Scientist: The target is a bacterial virion structural protein: MGSANIQAKIKKGLAKAINKTGSTNSELVYLVQETNTGGNTPIDPPVISTNDVLLVNAIFKNYDQSLIGGNIQAGDRQLVCDNTVVIKVGDTIKQGTTNYIVIDLGQAAPTSDVLVYMPQVRVQ

The starting design is a 93-residue minibinder: DRLYDRLIDDLEDILFFYIDHPGPDSKEILIIMLLGVVEEVKEAYGGLDPRAVARFVLAALRELLDRKAGDPAYRDAVRRMRAEVDEIERAAQ

How does it sit?

Colleague: Its second helix lies along a target helix. The binder's Ile32 rests on the target's Ile10, Gly13 and Leu14, and its Ile29 on Val116 and Met118. Its Glu40, Glu43 and Glu39 pair with the target's Lys9, Lys12 and Lys16, respectively, while its first helix reaches Asn5 and Ile6. Every structure and change in binding here is computed, not measured.

Scientist: Do the binder swaps Glu28→Gln, Met33→Gln and Leu35→Ser improve or worsen predicted binding?

Colleague: They are predicted to worsen it, and the placement becomes uncertain. Glu28 pairs with the target's Lys61, Met33 lies against its Ile6 and Lys9, and Leu35 covers its Gly13. Making the last two polar probably weakens the hydrophobic face. The starting design remains the baseline.

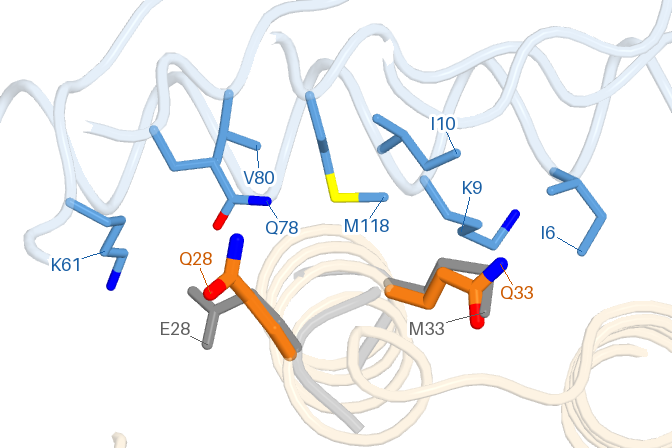
Glu28→Gln and Met33→Gln near the target's Ile6, Lys9 and Lys61, with old side chains gray, new ones orange and target residues blue. These views use one predicted model apiece and draw its polar contacts as dashes; the discussion ignores those that don't recur across predictions.

Scientist: Are Asp10→Ala, Ile14→Met and Met33→Tyr bad news for binding?

Colleague: Yes, the prediction is worse. Ala10 still touches the target's Lys9 but cannot keep aspartate's salt bridge to it or the hydrogen bond to Asn5. Tyr33 adds contact with the target's Ile10, and Met14 makes no lasting contact. The lost polar bonds may outweigh the added packing.

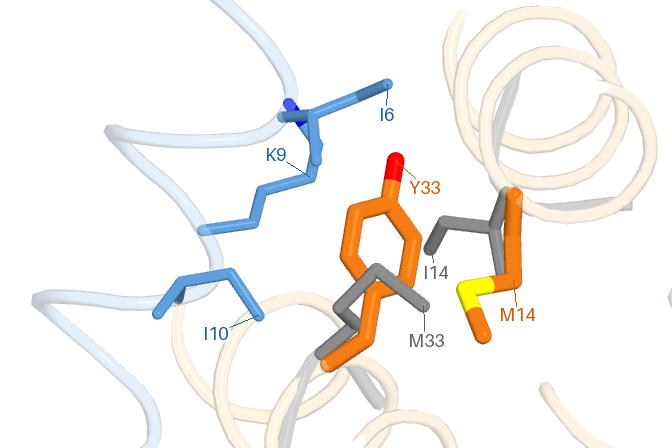
Met33→Tyr and Ile14→Met beside the target's Ile6, Lys9 and Ile10.

Scientist: What would you expect from Glu28→Thr, Leu64→Phe and Arg67→Glu?

Colleague: Stronger binding is predicted, so this becomes the baseline. Thr28 gives up the salt bridge to the target's Lys61 but packs against that lysine and Met118. Binder positions 64 and 67 have no steady target contact before or after. The contacts don't explain the gain, though that bridge appears dispensable.

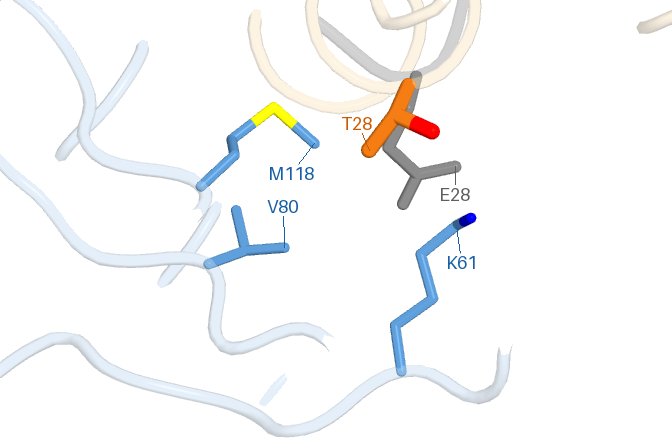
Glu28→Thr beside the target's Lys61, Val80 and Met118.

Scientist: Is the variant with Ile32→Lys, Glu40→Lys and Glu43→Met an improvement or a regression?

Colleague: A large predicted regression, with no reliable binding position. Lys32 would put a charge on the hydrophobic patch around the target's Ile10 and Leu14. The other swaps remove the partners of the target's Lys9 and Lys12, and Lys40 would likely repel both.

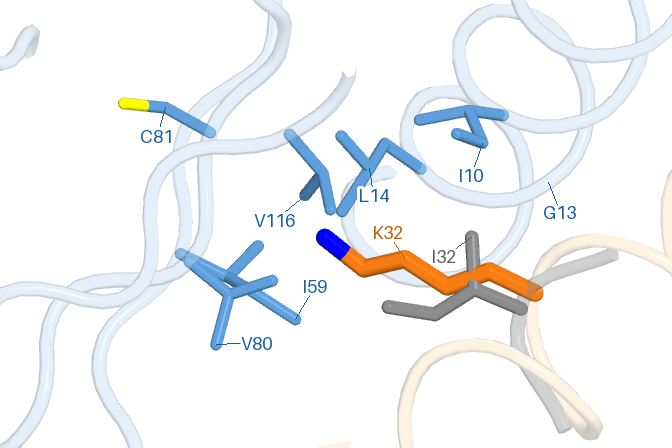
Ile32→Lys, laid onto the baseline's pose, near the target's Ile10, Gly13 and Leu14.

Scientist: Should I prioritize a design with His21→Arg, Asp25→Glu, Ile32→Phe and Met33→Leu?

Colleague: No, predicted binding falls. Arg21 trades contact with the target's Ala109 for glancing ones nearby, while Glu25 keeps the hydrogen bond to its Gln78. Phe32 leaves the target's Ile10 and Gly13 for Ala17 and Val80, and Leu33 exchanges Lys9 for Ile10. The ring may fit isoleucine's place poorly.

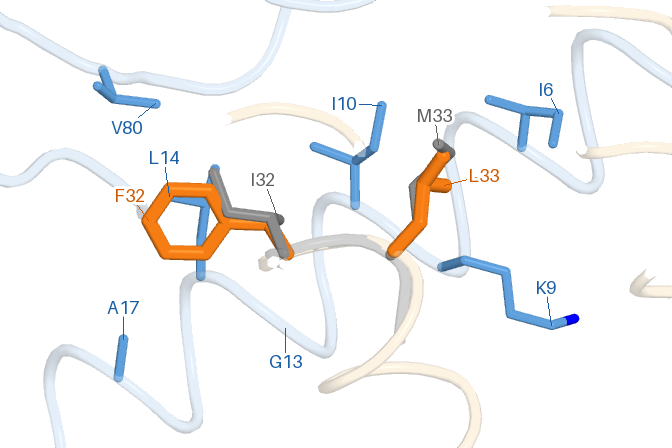
Ile32→Phe and Met33→Leu among the target's Ile10, Gly13, Leu14 and Ala17.

Scientist: Would Phe17→Arg, Asp25→Trp and Glu40→Gln make predicted binding weaker or stronger?

Colleague: Much weaker in the prediction, and no convincing arrangement emerges. Arginine replaces a ring lying on the target's Ile6 and Leu115. Tryptophan puts bulk where aspartate hydrogen-bonds to the target's Gln78, and glutamine cannot form a salt bridge with its Lys9. Any of these could matter.

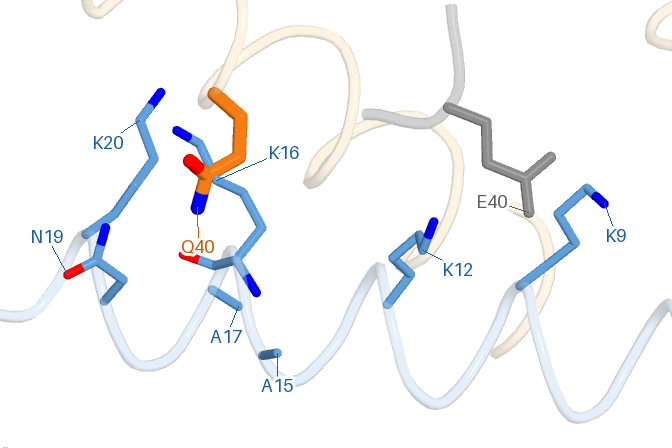
Glu40→Gln, laid onto the baseline's pose, near the target's Lys9 and Lys12.

Scientist: Can you tell me whether Asp10→Arg, Asp13→Gln, Phe17→Leu and Ile32→His help or hurt?

Colleague: They hurt badly in the prediction, which cannot place the binder with confidence. Both aspartates hydrogen-bond to the target's Asn5, and Arg10 would face its Lys9 with a like charge. Leu17 offers less surface to the target's Ile6, and His32 brings polarity to the hydrophobic patch.

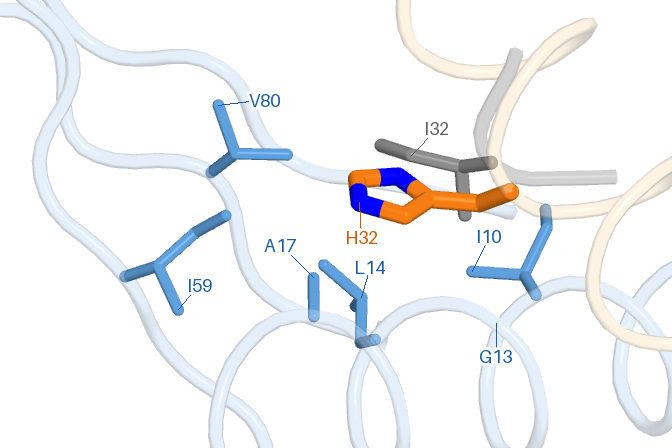
Ile32→His, laid onto the baseline's pose, near the target's Ile10, Gly13 and Leu14.

Scientist: Is it bad news to combine Pro22→Trp, Val37→Glu, Glu39→Arg and Glu40→Asp?

Colleague: Yes, predicted binding is far worse and the docking is unresolved. Pro22 has no steady contact to lose, but Val37 packs against the target's Lys9. Arg39 would turn attraction to the target's Lys16 into repulsion, and the shorter Asp40 may struggle to reach Lys9.

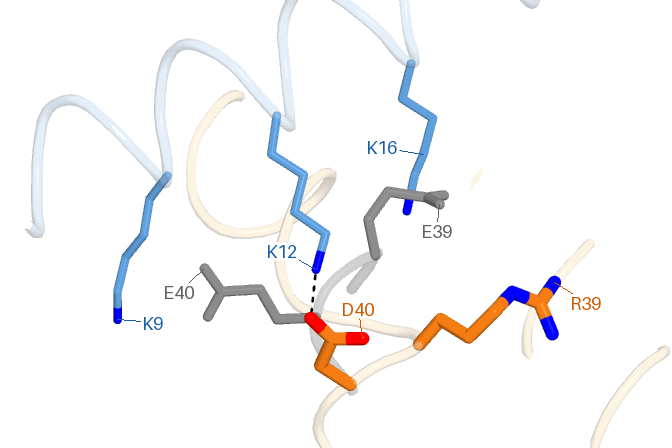
Glu40→Asp and Glu39→Arg facing the target's Lys9, Lys12 and Lys16.

Scientist: What should I expect with Asp25→Tyr, Leu35→Ser and Glu39→Pro?

Colleague: Much weaker binding is expected, with no dependable pose. Tyrosine may crowd the site by the target's Gln78 and Met118, and serine shortens a side chain that grazes its Gly13 and Ala17. Proline removes the partner of the target's Lys16 and, lacking a backbone NH, probably disrupts the binder's second helix.

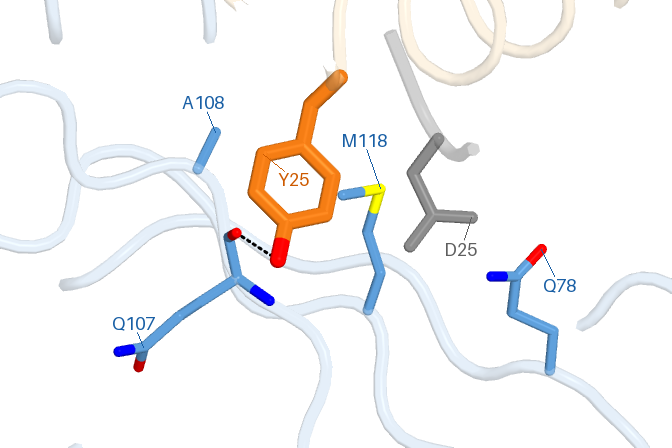
Asp25→Tyr near the target's Gln78, Gln107 and Met118.

Scientist: Do Asp20→Ser, Ile29→Met and Glu43→Asp amount to an improvement or a regression?

Colleague: A predicted regression. Ser20 loses a faint touch on the target's Pro110, Met29 still meets its Val116 and Met118, and Asp43 still pairs with its Lys12. The binder's Met33 slips off the target's Lys9. Such small changes don't clearly account for the drop.

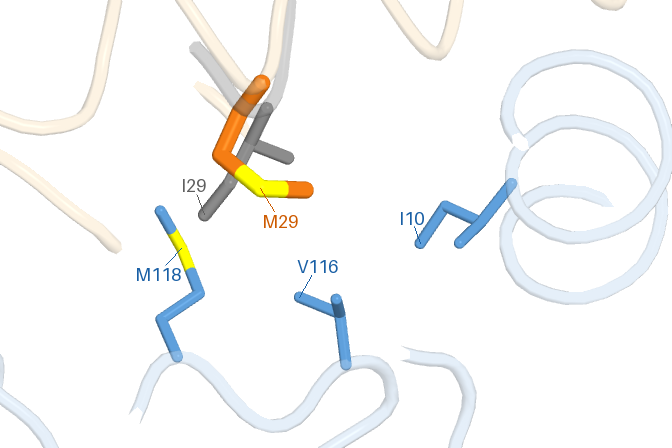
Ile29→Met beside the target's Ile10, Val116 and Met118.

Scientist: Is the combination of Asp10→Leu, His21→Trp and Leu35→Arg worth prioritizing?

Colleague: No, computed binding falls steeply and the binder finds no clear seat. Leu10 cannot make aspartate's polar bonds to the target's Asn5 and Lys9. Trp21 may crowd the target loop at Ala109, and Arg35 adds positive charge near a lysine-rich helix.

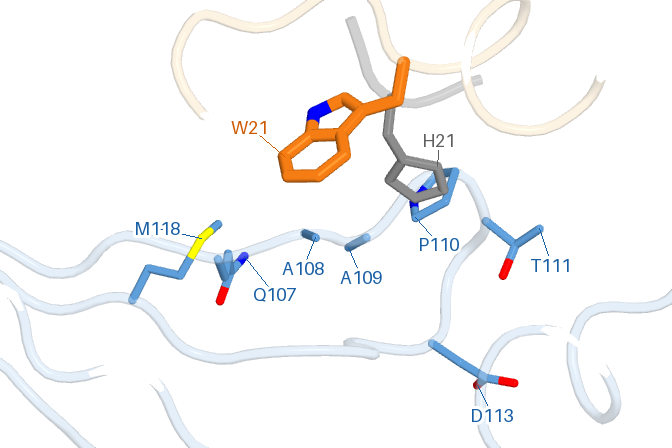
His21→Trp by the target loop containing Ala109 and Pro110.

Scientist: Is the variant with His21→Arg, Phe56→Arg and Lys68→Phe predicted to bind more weakly or more strongly than the baseline?

Colleague: More strongly, by the prediction, and it becomes the baseline. The binder shifts. Arg21, where histidine met the target's Ala109, makes a backbone hydrogen bond with its Lys61. Phe68 gains contact with the target's Pro110, while position 56 stays out of contact.

The binder's Asp10 lets go of the target's Asn5 and Lys9, its Glu12 pairs with Lys16, and its Phe16 settles on Lys16 and Ala17. Arg21 also appeared in a losing step, so it cannot take the credit alone.

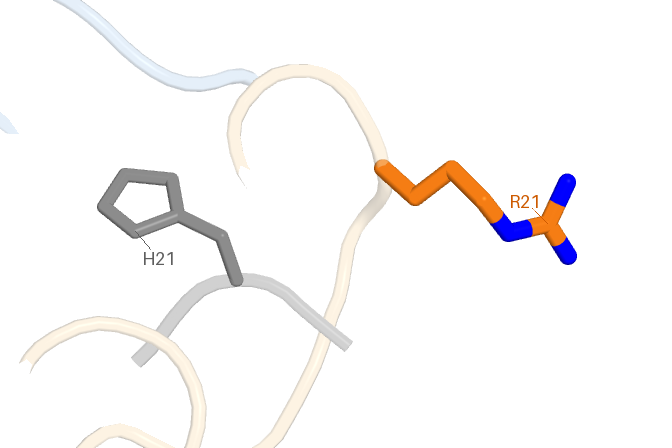
His21→Arg, with the old binder laid onto the new pose and no target residue close enough to draw.

Scientist: Do Ile19→Phe, Leu35→Ser, Lys42→Tyr and Glu67→Ile improve or worsen predicted binding?

Colleague: They worsen it greatly in the prediction, leaving the pose in doubt. In the shifted baseline, Ile19 makes a backbone hydrogen bond with the target's Lys61, Leu35 covers its Gly13, and Glu67 touches its Met1. Tyr42 would remove a like charge near the target's Lys16, but any benefit is hidden. Ser35 is a suspect, having accompanied earlier losses.

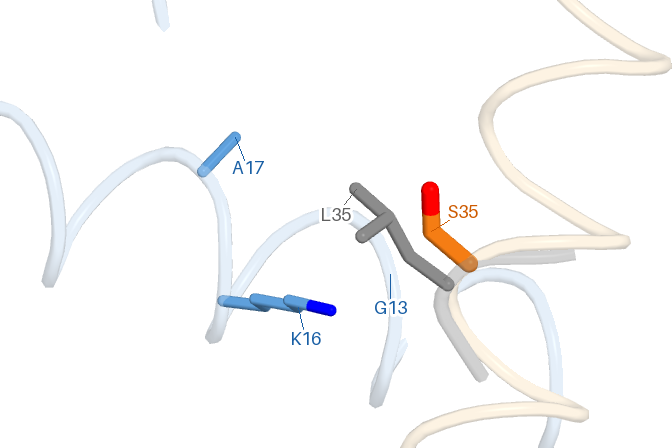
Leu35→Ser opposite the target's Gly13, Lys16 and Ala17.

Scientist: Would Pro22→Trp, Met33→Ile and Leu35→His be bad news?

Colleague: Yes, very bad for predicted binding, with no trustworthy placement. Pro22 now touches the target's Asp64, and Met33 its Ile10 and Pro110. Tryptophan could reshape the binder's loop, and branched isoleucine lacks methionine's reach. Histidine is probably a poorer cover than leucine for the target's Gly13.

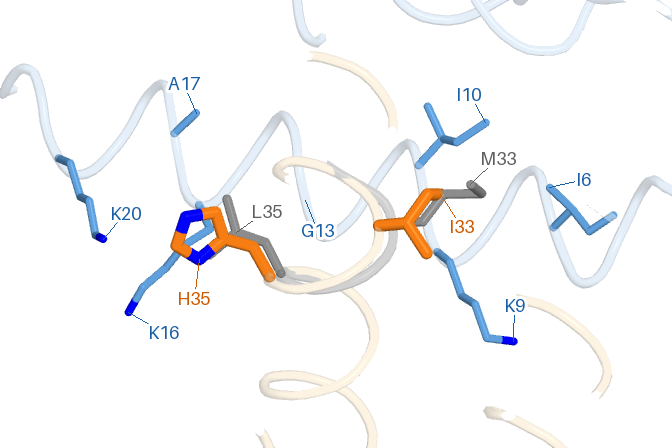
Met33→Ile and Leu35→His near the target's Ile10, Gly13 and Ala17.

Scientist: What would you expect if Glu12→Phe, Asp25→Glu, Ile29→Leu and Leu35→Tyr were applied?

Colleague: Far weaker binding is predicted, and the complex is poorly defined. Phe12 cannot keep the salt bridge to the target's Lys16, and Tyr35 puts a large ring over its Gly13. Even the conservative swaps might disturb the fit, Glu25 at the target's Gln78 and Leu29 at its Ala108, Val116 and Met118.

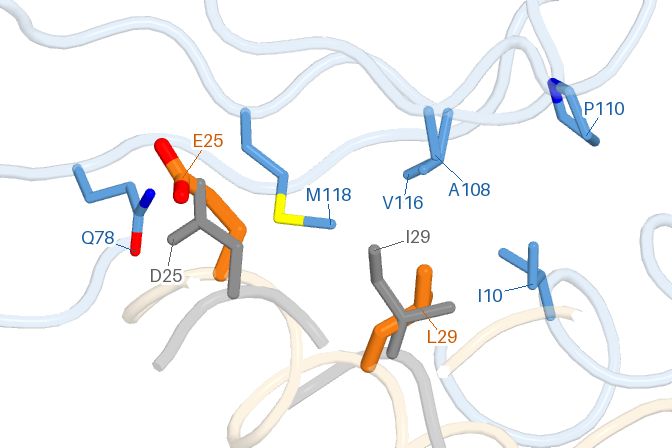
Ile29→Leu and Asp25→Glu near the target's Gln78, Val116 and Met118.

Scientist: Against the baseline, are Glu39→Gln, Glu43→Asp and Glu67→Leu an improvement or a regression?

Colleague: A large computed regression, without a settled pose. Gln39 removes a charge paired with the target's Lys16, Asp43 shortens the partner of its Lys12, and Leu67 changes the contact with its Met1. Weaker attraction to the lysines is a plausible cause.

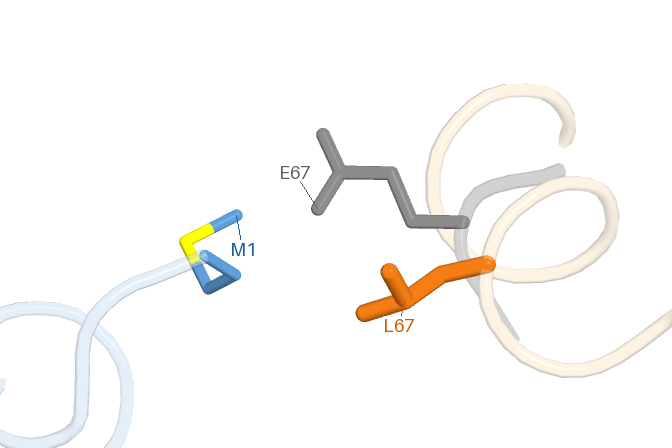
Glu67→Leu, laid onto the baseline's pose, beside the target's Met1.

Scientist: Should I give priority to Asp13→Ser, Phe16→Asn, Ile19→Ala and Glu40→Lys?

Colleague: No, predicted binding drops sharply and the binder's position is unclear. Ser13 gives up a salt bridge to the target's Lys20, and Lys40 would oppose its Lys9. Asn16 shrinks the side chain covering the target's Lys16, Ala17 and Lys20, and Ala19 trims the one beside its Lys61.

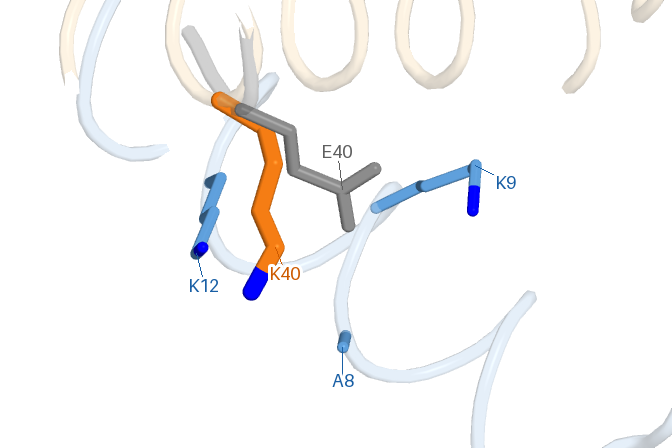
Glu40→Lys, laid onto the baseline's pose, near the target's Ala8, Lys9 and Lys12.

Scientist: Are Ile14→Thr, Phe16→Gln, Ile19→Phe and Tyr74→Phe predicted to give weaker or stronger binding?

Colleague: Stronger, according to the prediction, and these swaps are kept. Like the ring before it, Gln16 packs against the target's Ala17 and Lys20, but its amide also hydrogen-bonds to Thr21 and the backbone of Ala17. Phe19 retains the backbone bond with the target's Lys61 and adds packing on Ala17, Ile59 and Lys61, so it probably wasn't what spoiled its earlier step.

Phe74 rests on the target's Pro110, which tyrosine only brushed, while the binder's Phe68 leaves it. Position 14 stays clear of the target. The added bonds and packing may all contribute.

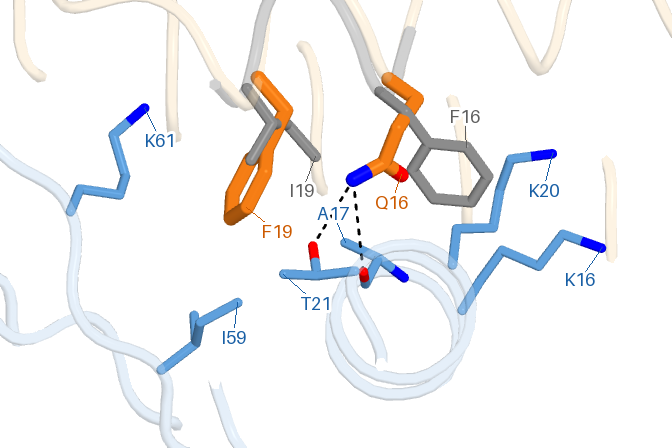
Phe16→Gln and Ile19→Phe beside the target's Ala17, Lys20, Thr21, Ile59 and Lys61.

Scientist: Which design is best overall?

Colleague: That last one, predicted to bind far better than the start, with a confidently modelled interface. It carries Ile14→Thr, Phe16→Gln, Ile19→Phe, His21→Arg, Glu28→Thr, Phe56→Arg, Leu64→Phe, Arg67→Glu, Lys68→Phe and Tyr74→Phe.

Its sequence is: DRLYDRLIDDLEDTLQFYFDRPGPDSKTILIIMLLGVVEEVKEAYGGLDPRAVARRVLAALREFLDEFAGDPAFRDAVRRMRAEVDEIERAAQ

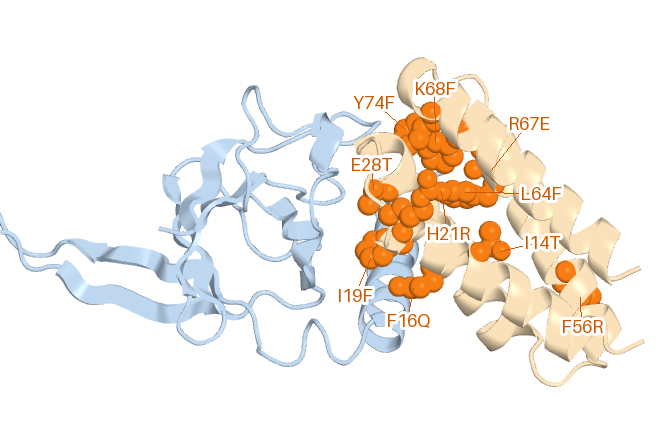
The whole final complex, with the target pale blue, the binder pale orange and side chains that differ from the start as orange spheres.

Scientist: So what does this target want from a binder?

Colleague: The predictions favor a hydrophobic center flanked by acids, though the swaps came in groups, so each preference is an inference. The binder's Ile29, Ile32, Met33 and Leu35 cover the target's Ile10, Gly13, Leu14, Val116 and Met118. Its Glu40 meets the target's Lys9, Glu43 meets Lys12, Glu12 and Glu39 meet Lys16, and Asp13 meets Lys20.

Around that center, they favor hydrogen bonds from the binder's Gln16 to the target's Thr21 and from Asp25 to Gln78. Aromatic rings suit the edges, with the binder's Phe19 on the target's Ile59, Phe64 on Met1 and Lys9, and Phe74 on Pro110.

They argue against polar residues or bulky rings at binder positions 32 and 35, rings at 25, proline within the second helix, and neutralizing, shortening or reversing the acids that face the target's lysines.